The target is the ferredoxin subunit of a non-heme iron oxygenase from Gammaproteobacteria.

Target sequence: MTSKTPGKKPAEPLGEFTRFCPLADVPAGTRKALKMGDSWVLVINANDRLFAVAGLCSHQAKPLLNGRVRNCRITCPVHGARFDLATGEALDLPATKPIATYDLRVVDGWIEVCL

Starting nanobody, numbered sequentially along the chain: QVQLVESGGGLVQAGGSLRLSCAASGNISSNNIMGWYRQTPGSQRELVATIRRRDTNYAGNTNYVDSVKGRFTISGDNAKNTVYLQMSSLKPEDTAVYYCNLGITPGGRNYLQFYWGQGTQVTVSS

The predicted pose of the binder on its target:
Amino acid sequence: MTSKTPGKKPAEPLGEFTRFCPLADVPAGTRKALKMGDSWVLVINANDRLFAVAGLCSHQAKPLLNGRVRNCRITCPVHGARFDLATGEALDLPATKPIATYDLRVVDGWIEVCL
Amino acid sequence: QVQLVESGGGLVQAGGSLRLSCAASGNISSNNIMGWYRQTPGSQRELVATIRRRDTNYAGNTNYVDSVKGRFTISGDNAKNTVYLQMSSLKPEDTAVYYCNLGITPGGRNYLQFYWGQGTQVTVSS
Repeated sequence: MTSKTPGKKPAEPLGEFTRFCPLADVPAGTRKALKMGDSWVLVINANDRLFAVAGLCSHQAKPLLNGRVRNCRITCPVHGARFDLATGEALDLPATKPIATYDLRVVDGWIEVCL
Repeated sequence: QVQLVESGGGLVQAGGSLRLSCAASGNISSNNIMGWYRQTPGSQRELVATIRRRDTNYAGNTNYVDSVKGRFTISGDNAKNTVYLQMSSLKPEDTAVYYCNLGITPGGRNYLQFYWGQGTQVTVSS
């Protein structure tokens, strides 16, 4: 298989990876949100763990970009809901709905995300 | 629990060569990305080269920053969990601390965990 045959159908159920941004643009302790197609994607580098999650809170689609990140959890700045960045699950009981998480990888120095 | 041990740094004259090595140990997935970054005082670490390691192939996808293409070669030895950076035609601008980096996805989680070595100094004199 080569990069010159992009039309080969994948055997796996996984979606395609799309370039997000250079890895160098998201150093430890920082984050970046980009719209990828119709989805906002938030990439967060917390304690040398790189996460890709929905850029919008699962409650009424409010932005998560400015949410506080602590202990690999993000707090929605609008309603205070907290989410685990690794799983997307709402924390605390009773919990709200989870947020989407996305697979990511680094290829050719770029963060790539699979929606 | 994951450890990265770098070696091979030192002082070399411009135009010379060095080979850096990075041995990774601990609980490491067979699918990973390893690479080399460098840092000068007052700057962020910048990417130099990466190599992807796959389960059944030792030939990984490699990538280089433009400033080192044609001069640096990253390679790996999967049996030893070791990557190498062969540096040739070295320039004073290549002077930096070089850090080995390993990225893995622990336990089926949806995140990439990075690990770093302690760094090895490369000094290129004119």

Nothing here has been tested at the bench: all structures and effects on binding are a model's predictions.

The first mutant, I33V in CDR1, ranks far higher than the starting design and becomes the reference. Valine rests against target V106 just as isoleucine does, but the pose shifts. Framework L47 now meets target A24 and framework N63 meets target G109, while binder F114 leaves target L23. Losing a methyl group may let the nanobody settle into a better overall fit.

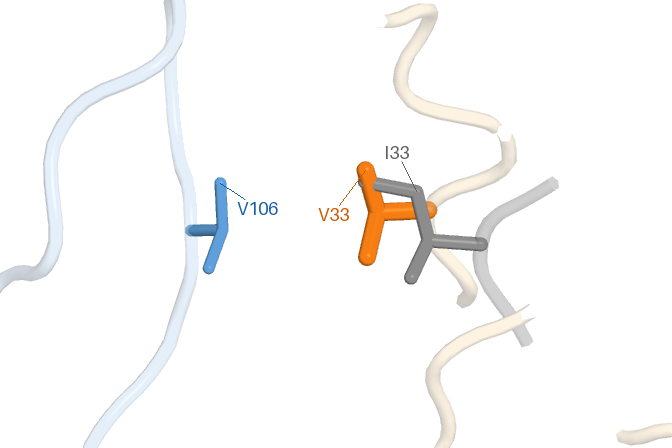
I33V beside target V106, with the old side chain in gray, the new one in orange and the target in blue. Dashes in these pictures mark polar contacts in a single prediction; the discussion ignores those that don't recur across predictions.

Two CDR3 swaps, T105N and Y111F, together rank lower and are dropped. Binder residue 105 only grazes target L104 in either form, and phenylalanine keeps tyrosine's packing against target R49, F51 and A86. Binder N110 even gains packing on target T101, so the contacts do not explain the decline.

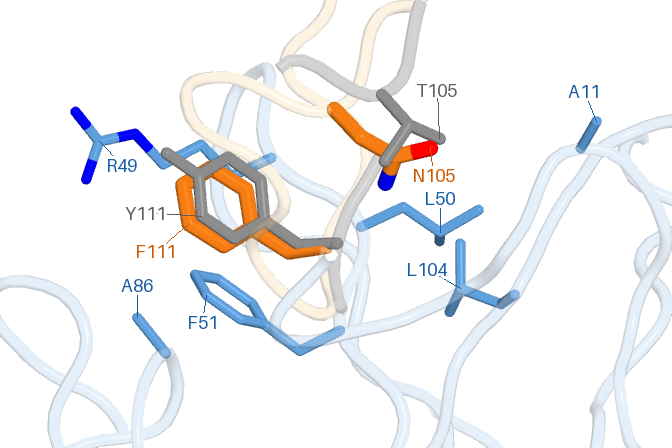
T105N and Y111F with target R49, F51, A86 and L104.

With R54Q in CDR2 and G103I in CDR3, the mutant ranks far higher, and both swaps enter the reference. Binder residue 54 has no lasting contact before or after. Isoleucine, unlike glycine, lightly reaches target L23 and V106, while binder Q113 stops packing on target R49. The new side chain may help cover a hydrophobic patch or stiffen the loop, but its effect cannot be separated from the removal of arginine's charge.

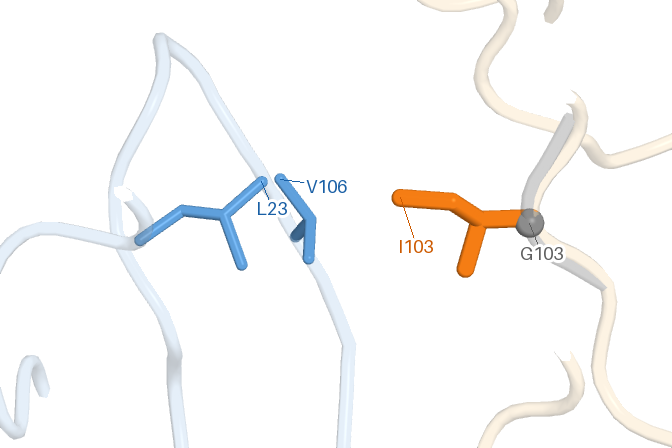
G103I with target L23 and V106.

N110Y in CDR3 ranks about level with the reference and is not kept. Asparagine's hydrogen bond to target T101 gives way to packing on target K9 and a bond from the binder backbone to target D103. Binder R109 also gains a salt bridge with that aspartate. The exchange appears to be roughly even.

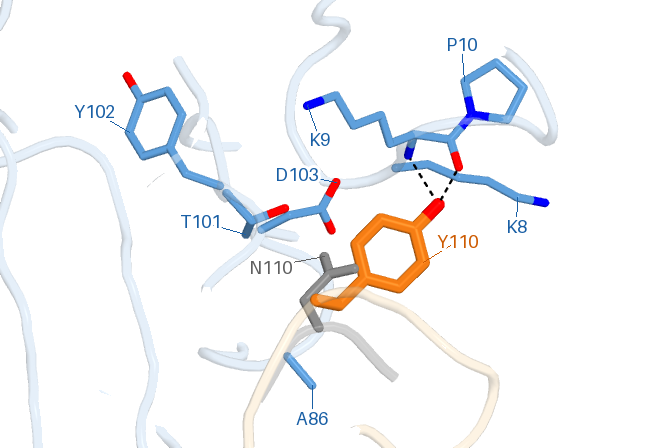
N110Y among target K9, T101, Y102 and D103.

The CDR3 swap F114K ranks far lower, so phenylalanine stays. Lysine preserves the backbone hydrogen bond and packing with target D48, but loses target L50, and the pose shifts. A positive charge near an aspartate might look attractive, yet it seems a poor substitute for a ring lying against leucine.

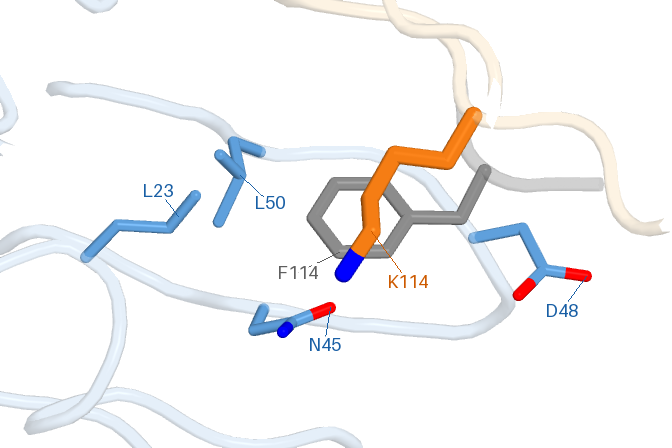
F114K with target L23, D48 and L50.

Combining Y111F with F114W gives a mutant that ranks far lower and is discarded. In the reference, binder Y111 lies against target R49, F51 and A86, and binder F114 against target D48 and L50. The mutant cannot be placed reliably on the target, so its contacts are unknown. Tryptophan may be too bulky for this site, although the pair does not isolate it.

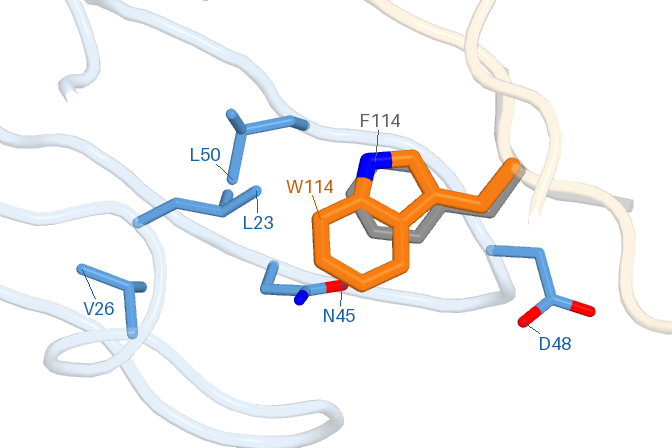
F114W with target L23, V26, D48 and L50.

T105K and G107P, both in CDR3, rank higher as a pair and join the reference. Where threonine only skims target L104, lysine forms a salt bridge with target D103. Proline, like the glycine it replaces, has no persistent contact, but it could restrict the loop's motion. Binder N110 adds packing on target T101 and a hydrogen bond to its backbone, while framework Q44 loses its bond to the backbone of target A28. Charge pairing, loop shape or both may account for the gain.

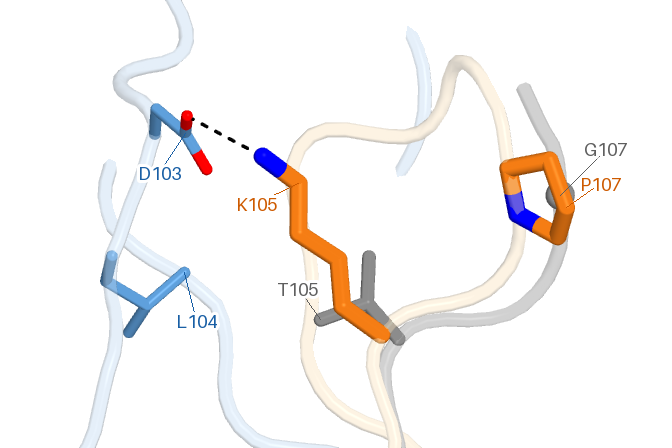
T105K and G107P with target D103 and L104.

The mutant carrying I103M and L112D in CDR3 ranks far lower, and neither swap is kept. In the reference, binder L112 pairs its backbone with target L50 and nestles against the target's strand residues L50, L104 and R105. With aspartate, the nanobody adopts a different pose, and this backbone bonds to target V106 instead. Methionine loses isoleucine's light touch on target L23 and V106. A plausible cause is the cost of putting a carboxylate into a largely nonpolar site, though methionine may contribute.

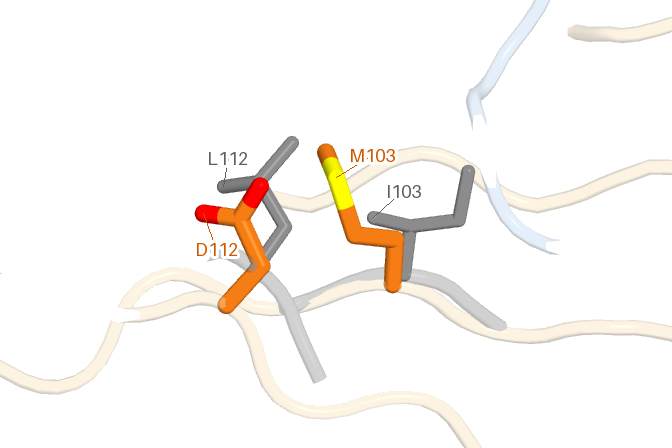
L112D and I103M, with the old binder laid onto the new pose.

R52D in CDR2, paired with Y111I, leaves the ranking about where it is, and the reference stands. Binder R52 leans on target V107 but sits near the like charge of target R105. Aspartate instead hydrogen-bonds to the backbone of target D108 while approaching that residue's negative charge, so one repulsion may simply replace another. Isoleucine at binder position 111 still packs against target R49, F51 and A86, suggesting that a ring is not essential there.

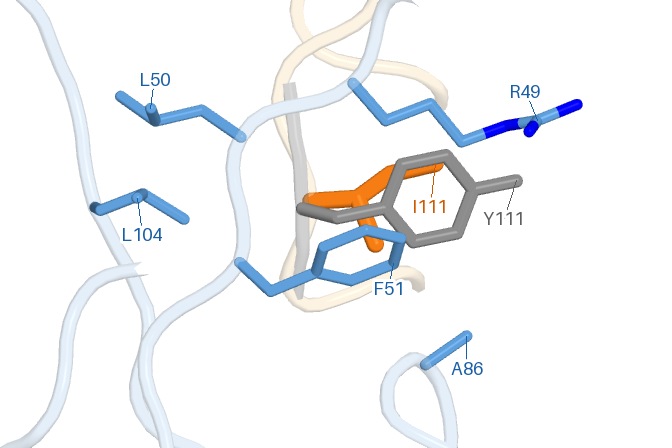
Y111I with target R49, F51 and A86.

R52M with N110Y ranks on a par with the reference and is not adopted. Methionine keeps the contact with target V107 and removes the positive charge near target R105. Tyrosine retains packing on target Y102 and D103 but gives up asparagine's hydrogen bonds and packing with target T101. The effects may cancel, or both may be small, as the earlier result for N110Y alone suggests.

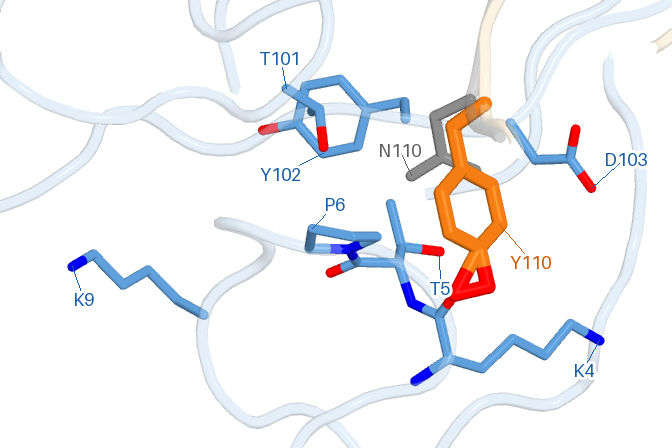
N110Y with target T101, Y102 and D103.

Swapping in V33Q and F114R makes the design rank far lower, and the reference is retained. Glutamine only brushes target V106, where valine packs against it. Arginine keeps the backbone bond to target D48 and the contact with target L50, but no longer packs on D48. As the pose shifts, binder I103 gains packing on target V106, yet framework Q44 leaves target P27 and framework L47 leaves target L23 and A24. Both swaps put polar groups in place of hydrophobic ones, and either could unseat the framework.

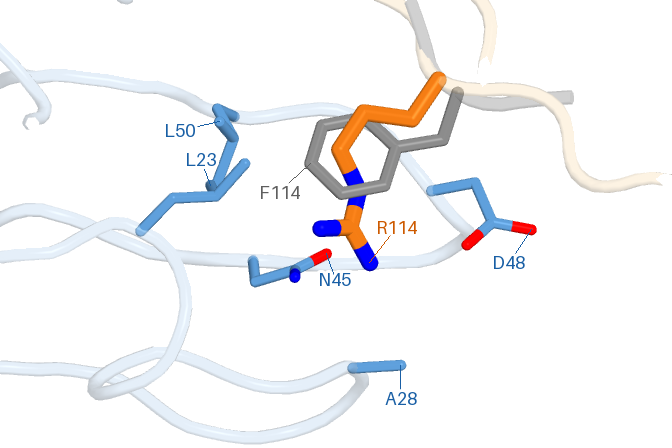
F114R with target L23, A28, D48 and L50.

On its own, Y111F ranks about the same as the reference, which keeps its tyrosine. Packing against target R49, F51 and A86 is unchanged, so the hydroxyl seems dispensable. This points toward T105N and F114W as the likelier causes of the earlier declines involving Y111F, though those mutants come from earlier references.

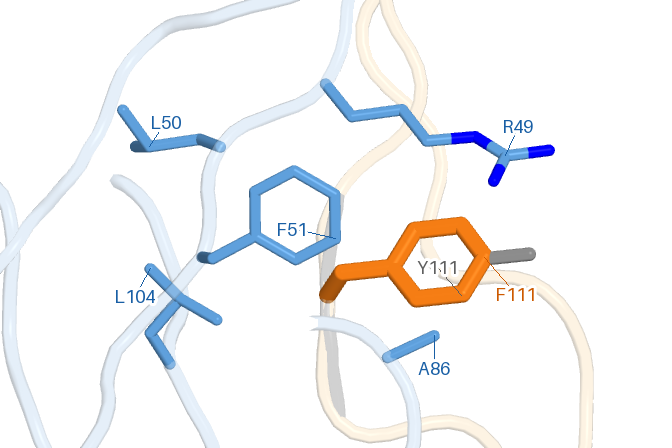
Y111F against target R49, F51 and A86.

The adjacent CDR3 swaps L112E and Q113L rank far lower together and are set aside. No dependable pose emerges for this mutant. Glutamate brings a charge to where leucine packs against target L50, L104 and R105. The new leucine at 113 cannot reproduce glutamine's hydrogen bonds to target R49 and the backbone of target D48. Either change could be responsible.

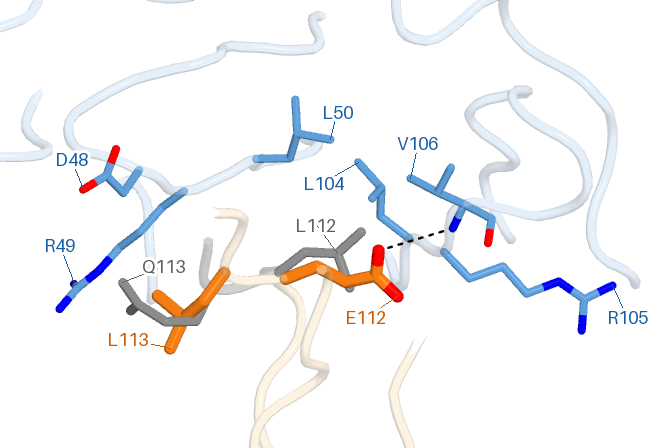
L112E and Q113L with target D48, R49, L50, L104 and R105.

Y111L plus L112F ranks far lower, leaving the reference as it is. The prediction settles on no clear placement, so the fate of the old packing around target R49, L50 and F51 is unknown. Because binder position 111 accepts phenylalanine and isoleucine in other mutants, suspicion falls on L112F, whose ring may not fit where leucine does. Neither swap is tested alone.

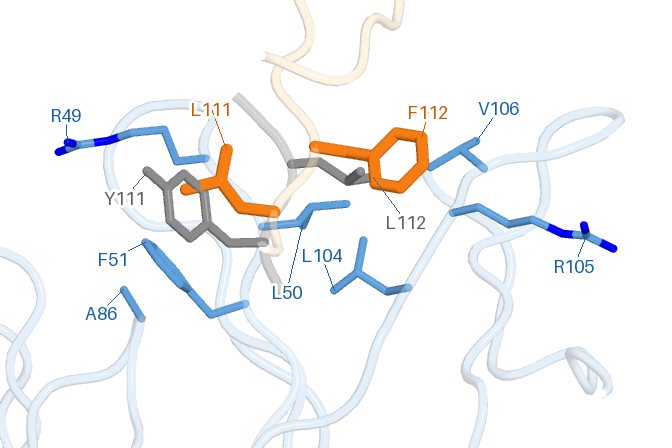
Y111L and L112F with target R49, L50, F51, L104 and R105.

A mutant with K105R and Y111W ranks neither clearly higher nor lower, and is not carried forward. Arginine trades lysine's salt bridge with target D103 for glancing contacts with target A11, P13, D103 and L104. Tryptophan packs against target R49, F51 and A86, as tyrosine does. Binder N110 loses its packing on target T101 and its bond to that residue's backbone. Either the larger ring compensates, or the salt bridge matters less than it appears to.

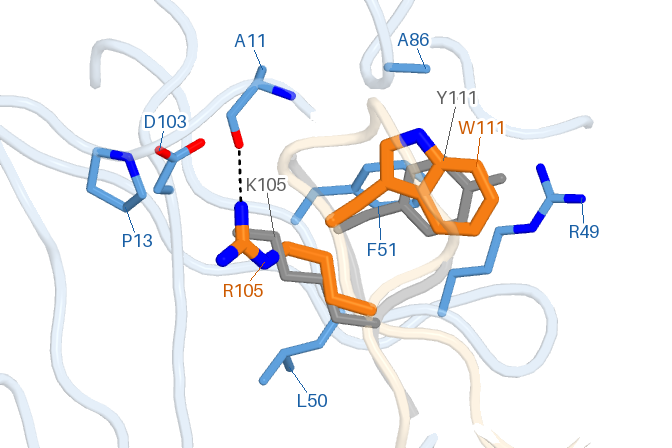
K105R and Y111W with target A11, P13, R49, F51, A86 and D103.

The best design overall carries I33V, R54Q, G103I, T105K and G107P. It ranks far higher than the starting nanobody, and its interface is predicted with confidence.

Final sequence: QVQLVESGGGLVQAGGSLRLSCAASGNISSNNVMGWYRQTPGSQRELVATIRRQDTNYAGNTNYVDSVKGRFTISGDNAKNTVYLQMSSLKPEDTAVYYCNLIIKPPGRNYLQFYWGQGTQVTVSS

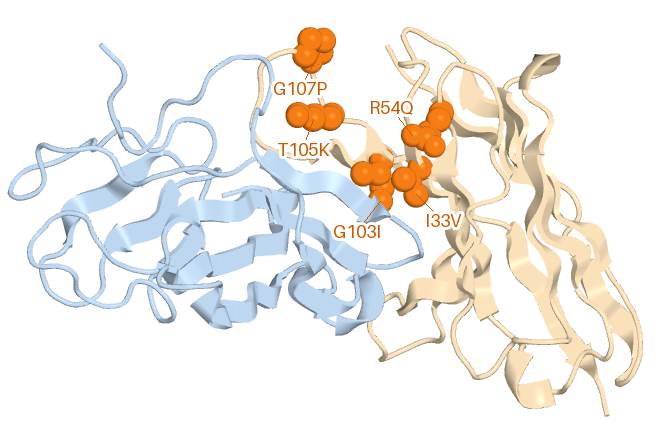
The final complex, with the target in pale blue, the binder in pale orange and the side chains that differ from the start as orange spheres.

The predictions favor a binder whose CDR3 pairs its backbone with target D48 and L50, with leucine at binder position 112, phenylalanine at 114 and a hydrogen-bonding glutamine between them. They also favor valine over isoleucine at binder position 33, against target V106, in a pose that lets framework Q44 and L47 rest on target P27, L23 and A24. The binder pairs Q54 with I103, and K105 with P107, are worth keeping together, since credit within each is unresolved.

There is more freedom at binder position 111, where several large hydrophobic side chains keep the same packing, and at 52 and 110, where the mutants tried bring no clear change. Avoid lysine at 114, and treat other charged or larger residues at 112 and 114, or a polar one at 33, as risky: every mutant containing one has far poorer predicted binding.